How does a small helical protein grip a surface that is part greasy, part charged and part bare backbone? The target here is an HTH marR-type domain-containing protein from Actinomycetes; proteins of the MarR family are known as transcription regulators. The site offers proline-rich loops and strands at one end, and at the other a helix that mixes valines with acidic side chains. A binder has to cover the greasy parts, answer the charges and satisfy exposed polar groups, all at once.

Target sequence: MCQGGAVSDDDLPFLLLAAGNAVVESVQSAMQAHGFEDIRPAHGFAFVRISGPGCTLVDLAEHMGMTKQSTSTLVAELERKGYVARSPHPLDGRAFLIQLTERGVAATVAATEATSGVVRRWRRELGAGHVEALTADLRVIAREGRVRPTW

Starting binder: MRREERERREEIMKNNLKHMIRNALLRLERIDKIIEENGSESESVKNAKEDAKRFLRELESRLGEEDYEGNFEFYRRLFDAIVRALIVVAAEDE

Computed backbone of the complex, before any changes:
């Protein structure tokens, strides 16, 4: 029979989620501060995959862990809001490449600044060496997980 | 393949590459603005920014070439360099 002293052993999963939520909240604050008030956390996750050379709808659906239909709806919303655009795929004439617009790039840059700011605060509070060790450990642990925005 | 279809594919490839270059320039512009706001530029930031500019110049010089796959590889390297520079600039502390 387990006793009440196991609360500390159970805290880590909750603390990981809480730390993740703090990052999400910082990014949302930054989006609002930079005039990207119409972006939800799921949009930020999508921007991660669309950044760089862009991606196909299938690629994005795999990244998001969503159906092709739900992903198509999300892309249409981002396109209507001016954050992404579709263009002919340069290597496959039957596919479209989803890419960030100027507004999408600006939103992505703001998000990167916000996430870096959170990590800078953690480095100040914990020490750079502890953040490096934490990152290394999380790379091992998170290898089996996927980021799945529920919001 | 007909001459017209090949020319259309080449135009699509060039336009996609121009789009990528434009987006890279926007990111570099933001990095320079942050450096200006911070009032300083560490050697680490300077090196990362120069790497990104070098890759961008190389990519621009290749704009008229048909090596589309190679041009995407240069863009990937450019994107990585720009992201690193932005992270370093945004994370700079005393």
């Amino acid at each position: 029979m387990c006793q009440g002293g196991a609360v500390s052993d159970d805290d880590l999963p909750f603390l990981l989620l809480a730390a993740g939520n703090a990052v999400v909240e910082s990014v949302q604050s930054a989006m609002q501060a930079h005039g990207f008030e119409d972006i939800r956390p799921a949009h930020g996750f999508a921007f991660v995959r669309i950044s760089g050379p862009g991606c196909t709808l299938v690629d994005l659906a795999e990244h998001m862990g969503m159906t092709k239909q739900s992903t198509s709806t999300l892309v249409a919303e981002l396109e209507r809001k001016g954050y992404v655009a579709r263009s002919p795929h340069p290597l496959d004439g039957r596919a479209f490449l989803i890419q960030l617009t100027e507004r999408g790039v600006a939103a992505t840059v703001a998000a990167t600044e916000a996430t870096s700011g959170v990590v800078r605060r953690w480095r100040r509070e914990l020490g750079a060496g502890h953040v490096e060790a934490l990152t290394a450990d999380l790379r091992v642990i998170a290898r089996e997980g996927r980021v799945r925005p529920t919001w | 393949m007909r001459r017209e279809e090949r020319e259309r594919r080449e135009e699509i490839m060039k336009n996609n590459l121009k789009h990528m270059i434009r987006n890279a320039l926007l990111r570099l512009e933001r990095i320079d603005k942050i450096i200006e706001e911070n009032g300083s530029e560490s050697e680490s930031v300077k090196n990362a920014k120069e790497d990104a500019k070098r890759f961008l110049r190389e990519l621009e010089s290749r704009l008229g070439e048909e090596d589309y796959e190679g041009n995407f590889e240069f863009y990937r390297r450019l994107f990585d360099a720009i992201v690193r520079a932005l992270i370093v600039v945004a994370a700079e502390d005393e």

Every structure and binding effect described here is a computer prediction; none has been measured in a laboratory.

The starting binder, a 94-residue minibinder, uses two helices. On helix 1, I12, M13 and N16 face the target's P88 and P90, M20 meets P53, and H19 and N23 reach Q99 and L100. Further along, R22, L26, R27, R30 and I34 run beside the target helix holding E102, V105, V109 and E113. On helix 3, Y68, F72, Y75 and F79 cover the loops, while L86 and A90 lie near V109, T112, E113 and R120. Each round tests a change on the parent, the best design so far.

Round 1: position 20

What happens with M20→E, midway along helix 1?

Prediction: the variant comes out behind, and the parent stays. In the parent, M20 rests against the target's P53. With E20 the model settles on no reliable placement. A likely reason is that a negative charge is a poor partner for a greasy proline.

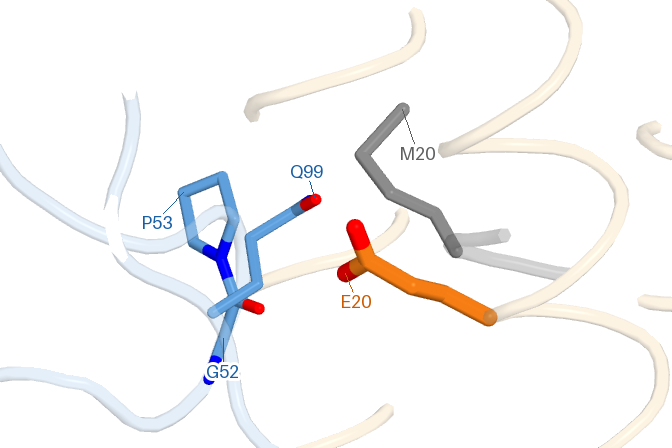
Close-up of M20→E laid onto the parent's pose, with the old side chain gray, the new one orange and the target's G52, P53 and Q99 blue. These views use one predicted model apiece and draw its polar contacts as dashes; some don't hold up in repeat predictions, and the text doesn't count them.

Round 2: position 30

What does R30→K do, swapping one positive side chain for another on helix 1?

Prediction: binding is predicted to diminish, so the parent is kept. R30 lies against the target's V109 and forms a salt bridge with E113. K30 keeps the charge, yet its placement is not dependable. Charge alone may not replace what the larger arginine provides.

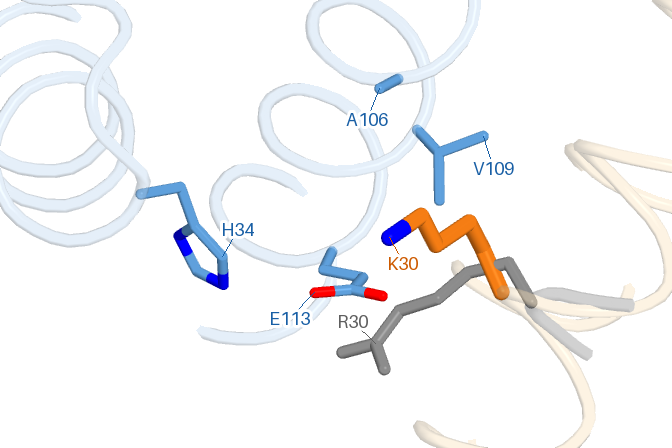
Close-up of R30→K near the target's V109 and E113.

Round 3: position 19

How does H19→R, on helix 1, compare with the parent?

Prediction: it is expected to be a weaker binder, and the parent stands. H19 packs against the target's Q99, and its side chain hydrogen-bonds to the backbone of L100. No trustworthy arrangement emerges for R19. The longer, charged side chain perhaps fits poorly where histidine sat.

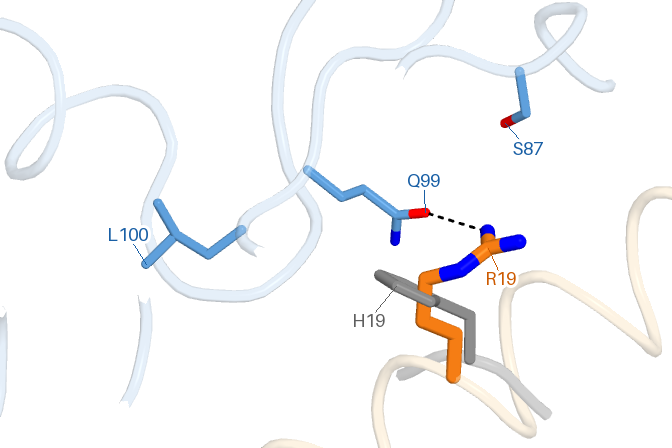
Close-up of H19→R near the target's S87, Q99 and L100.

Round 4: position 90

What follows from A90→G, near the end of helix 3?

Prediction: the change falls behind the parent, which remains in place. A90 touches the target's E113, and its backbone hydrogen-bonds to R120. The model cannot place G90 with confidence. Glycine lacks the small methyl group and makes a helix more flexible, which may unsettle both contacts.

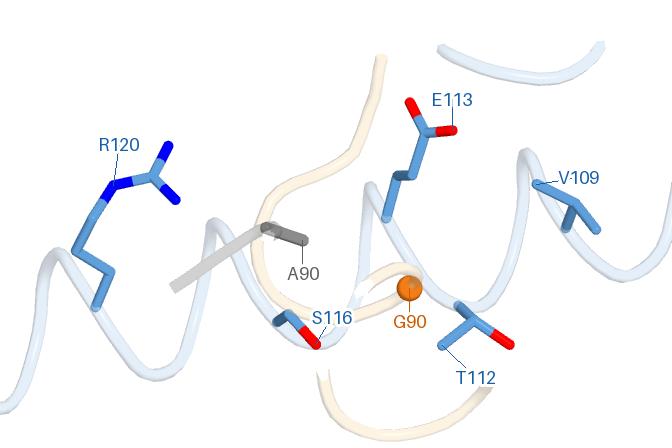
Close-up of A90→G laid onto the parent's pose, with the target's E113 and R120 among the residues drawn.

Round 5: position 92

What does E92→Y do, close to the end of the chain?

Prediction: predicted binding is weaker, and the parent carries on. E92 only grazes the target's R120, and Y92 has no firmly predicted position. The change removes a negative charge near a positive one, which could contribute, though so slight a contact makes this a tentative reading.

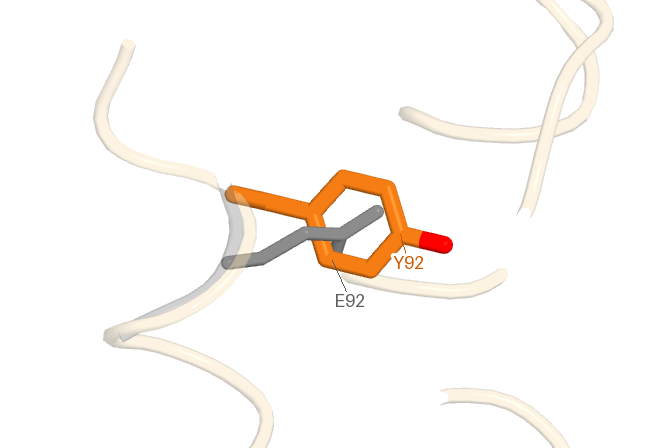
Close-up of E92→Y, with no target residue close enough to be drawn.

Round 6: position 12

What is the effect of I12→G, early in helix 1?

Prediction: it comes out behind, leaving the parent as it was. I12 covers the target's P88 and P90. Glycine has no side chain to do so, and the model is unsure where the variant sits. Losing that greasy cover is the probable cost.

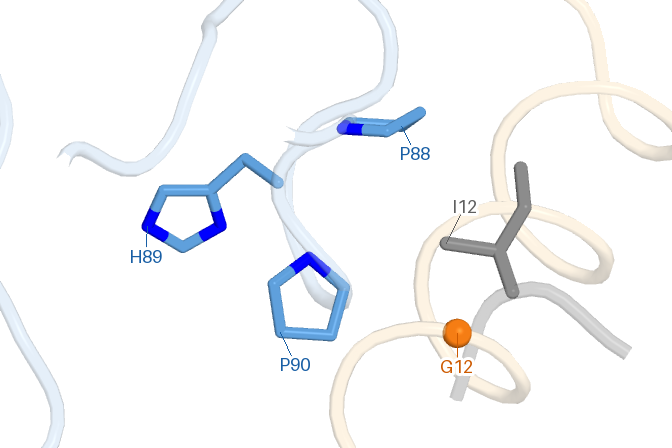
Close-up of I12→G laid onto the parent's pose, beside the target's P88, H89 and P90.

Round 7: position 87

Does it matter if I87→L trades one greasy side chain for another of equal size on helix 3?

Prediction: yes, the variant is expected to be a weaker binder, and the parent is retained. I87 makes only marginal contact with the target's T112 and S116, and L87 gets no convincing placement. These contacts don't explain the loss.

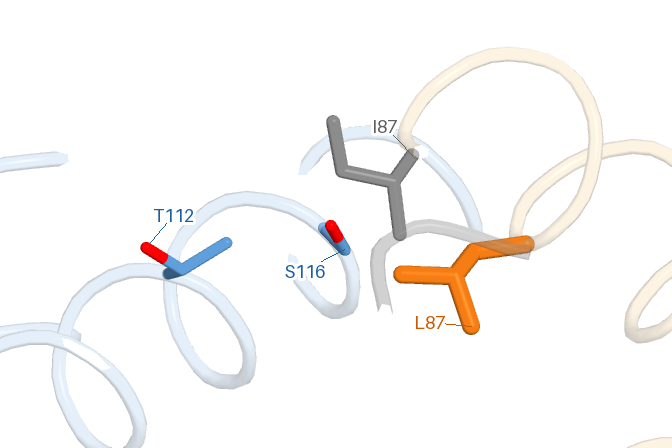
Close-up of I87→L near the target's T112 and S116.

Round 8: position 86

What does L86→Y bring to helix 3?

Prediction: binding is predicted to drop below the parent's, so the parent holds. L86 nestles against the target's V109 and T112. For Y86 the model offers no clear answer. Tyrosine is bulkier and carries a polar hydroxyl, so it may not fit where leucine did.

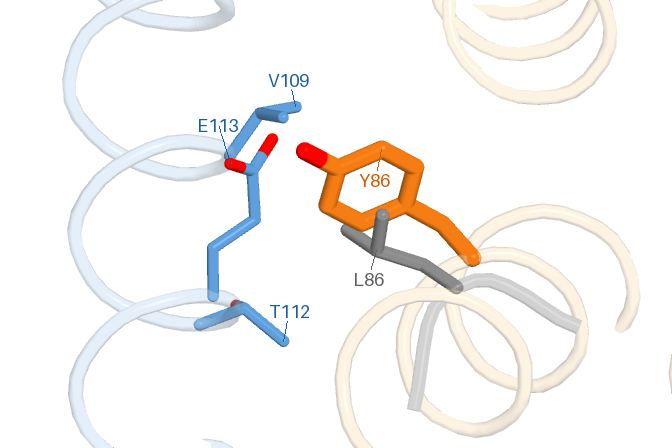
Close-up of L86→Y laid onto the parent's pose, beside the target's V109, T112 and E113.

Round 9: position 19 again

What if the change is H19→P?

Prediction: this too lands behind the parent, which is unchanged. The histidine's packing on the target's Q99 and its side-chain hydrogen bond to the L100 backbone are again at stake, and P19 has no reliable pose. Proline cannot make that side-chain bond and tends to disrupt a helix, either of which could hurt.

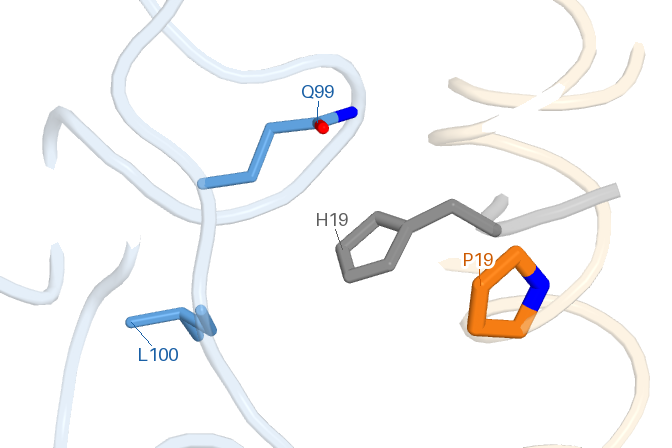
Close-up of H19→P laid onto the parent's pose, beside the target's Q99 and L100.

Round 10: position 30 again

What does R30→D do, reversing the charge?

Prediction: predicted binding is weaker, and the parent stays. R30 had paired with the target's E113 and packed on V109. D30 is not placed with any certainty. Two negative charges facing each other would be expected to repel.

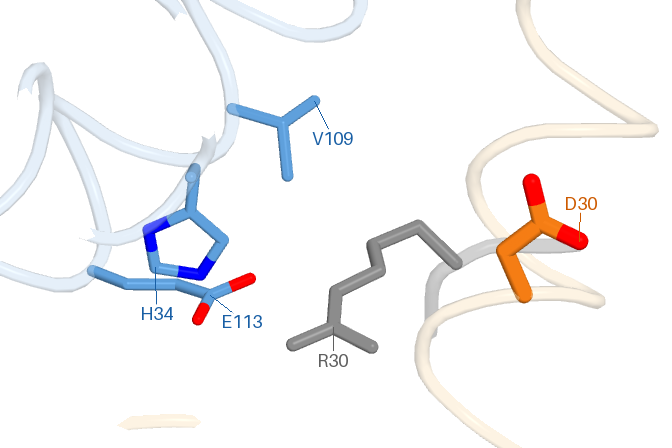
Close-up of R30→D laid onto the parent's pose, beside the target's H34, V109 and E113.

Round 11: position 27

How does R27→M, on helix 1, fare?

Prediction: it comes out ahead and becomes the new parent. R27 packs on the target's V105, and so does M27. A greasy side chain plausibly suits valine better than a charged one. The gain comes despite losses elsewhere: N16 no longer packs on P90, and R30 no longer bridges to E113.

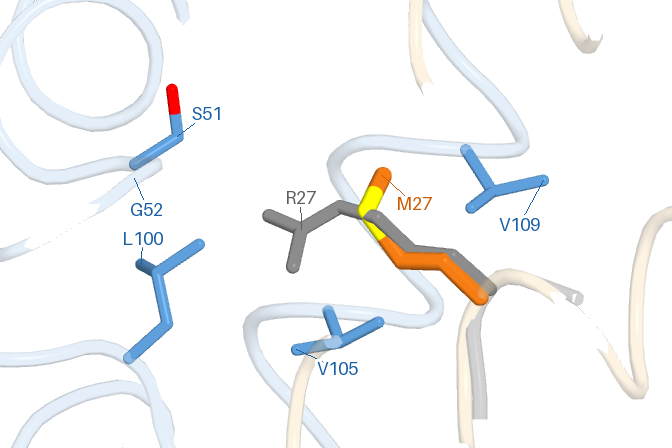
Close-up of R27→M, with the target's V105 and V109 among the residues drawn.

Round 12: position 1

With M27 now in the parent, what does M1→P do at the chain's first residue?

Prediction: binding is predicted to be about the same, so the change is not carried forward. Neither M1 nor P1 holds a steady contact with the target, which fits the flat result.

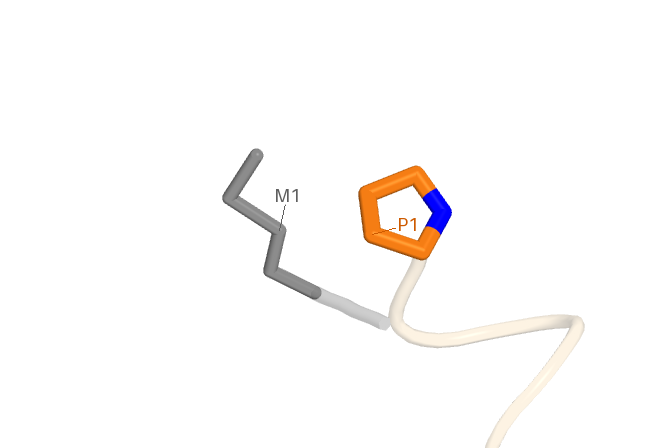
Close-up of M1→P, with the old binder laid onto the new pose and no target residue close enough to be drawn.

Round 13: position 26

What comes of L26→R, on helix 1?

Prediction: the variant is expected to bind more weakly than the parent, which is kept. L26 packs on the target's E102. Arginine might seem a natural partner for that acid, but R26 gains no dependable position. The contacts leave the reason open.

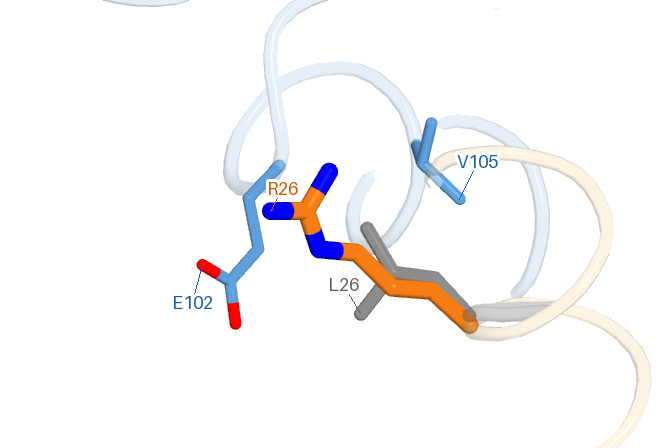
Close-up of L26→R near the target's E102 and V105.

Round 14: position 75

What does Y75→M do on helix 3?

Prediction: it is predicted to boost binding, and the parent now carries M27 and M75. Y75 touched the target's G52 and P53; M75 keeps only P53. Meanwhile, R30 regains its salt bridge with E113. That recovery may help more than the local swap, but the two can't be separated here.

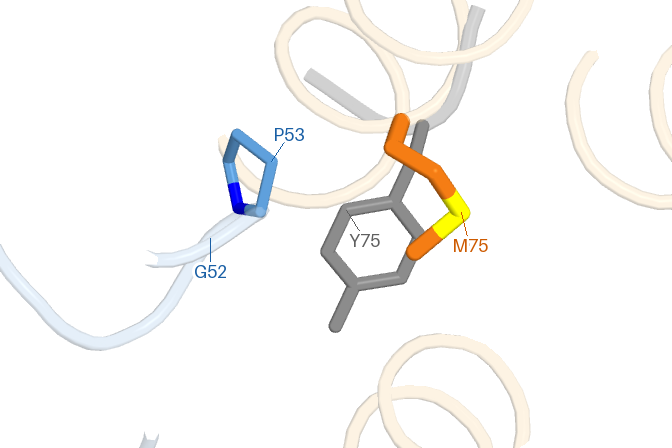
Close-up of Y75→M near the target's G52 and P53.

Round 15: position 12 again

What happens when I12→K puts a positive charge in this place?

Prediction: binding is predicted to fall sharply, and the parent remains. I12 packs on the target's P88 and P90, while K12 holds nothing steadily. Y68 also lets go of L91. As with glycine, the greasy cover is gone, and a charge gains little from prolines.

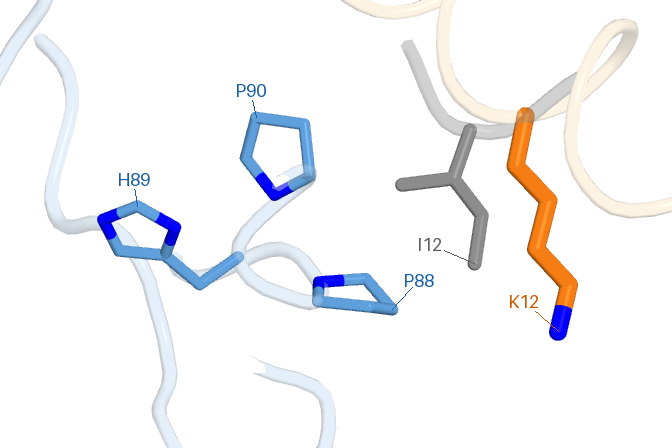
Close-up of I12→K near the target's P88, H89 and P90.

Round 16: position 9

And R9→I, one turn earlier on helix 1?

Prediction: it falls behind, so the parent is unaltered. R9 just brushes the target's P90 and L91; I9 has no lasting contact, and F79 loses its packing on S51. A greasy residue isn't automatically an improvement beside greasy neighbors.

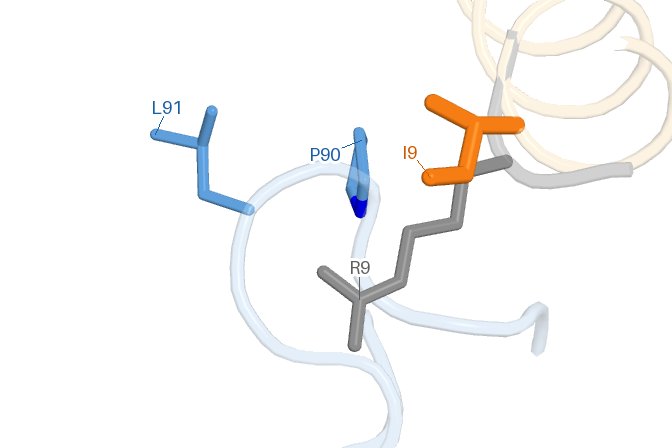
Close-up of R9→I near the target's P90 and L91.

Round 17: position 79

What does F79→H do on helix 3?

Prediction: it comes out far ahead and becomes the new parent. F79 packed on the target's S51 and G52. H79 keeps both contacts and adds a hydrogen bond to S51, a polar match that phenylalanine's side chain cannot offer. R9 now packs on P90, and N16's backbone bonds to Q99, so the gain may be shared.

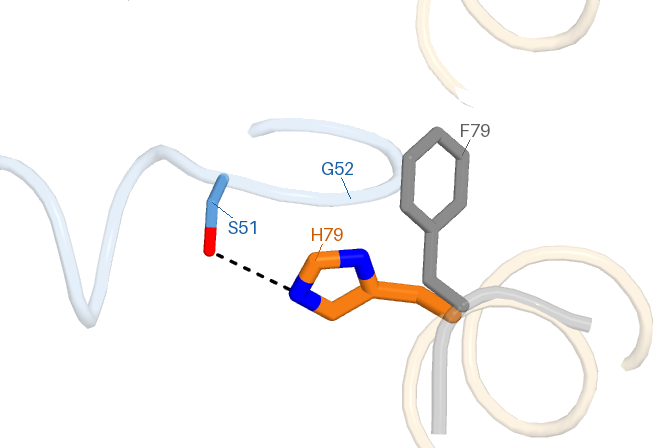
Close-up of F79→H near the target's S51 and G52.

The overall best is this last design, carrying R27→M/Y75→M/F79→H. It is predicted to bind far more strongly than the start, with a confidently modelled interface.

Final binder: MRREERERREEIMKNNLKHMIRNALLMLERIDKIIEENGSESESVKNAKEDAKRFLRELESRLGEEDYEGNFEFMRRLHDAIVRALIVVAAEDE

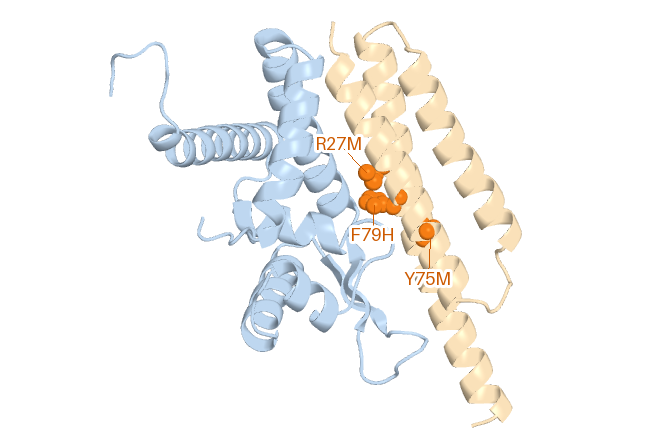
The whole final complex, with the target pale blue, the binder pale orange and the side chains that differ from the start as orange spheres.

What does this target want from a binder? Along its prolines, the predictions favor greasy cover: I12 on P88 and P90, where both glycine and lysine fare worse, and M20 on P53, where glutamate does.

Beside the valine-bearing helix, they favor methionine at 27, leucine at 86 and arginine at 30. Neither lysine nor aspartate replaces that arginine, though round 11 improves even without its salt bridge to E113, so the bridge isn't everything. Leucine at 26 is also preferred to arginine, despite the nearby E102.

Polar spots need a precise partner. H19 serves Q99 and the L100 backbone better than arginine or proline, and histidine at 79 suits S51 and G52 better than phenylalanine. At 75, methionine is favored over tyrosine, with the cause uncertain.

What to avoid: charge set against proline, glycine at 90, and the assumption that a residue with faint contacts is free to change. Positions 9, 87 and 92 barely meet the target, yet the one change tried at each is predicted to weaken binding. Only position 1 appears indifferent, and only to proline.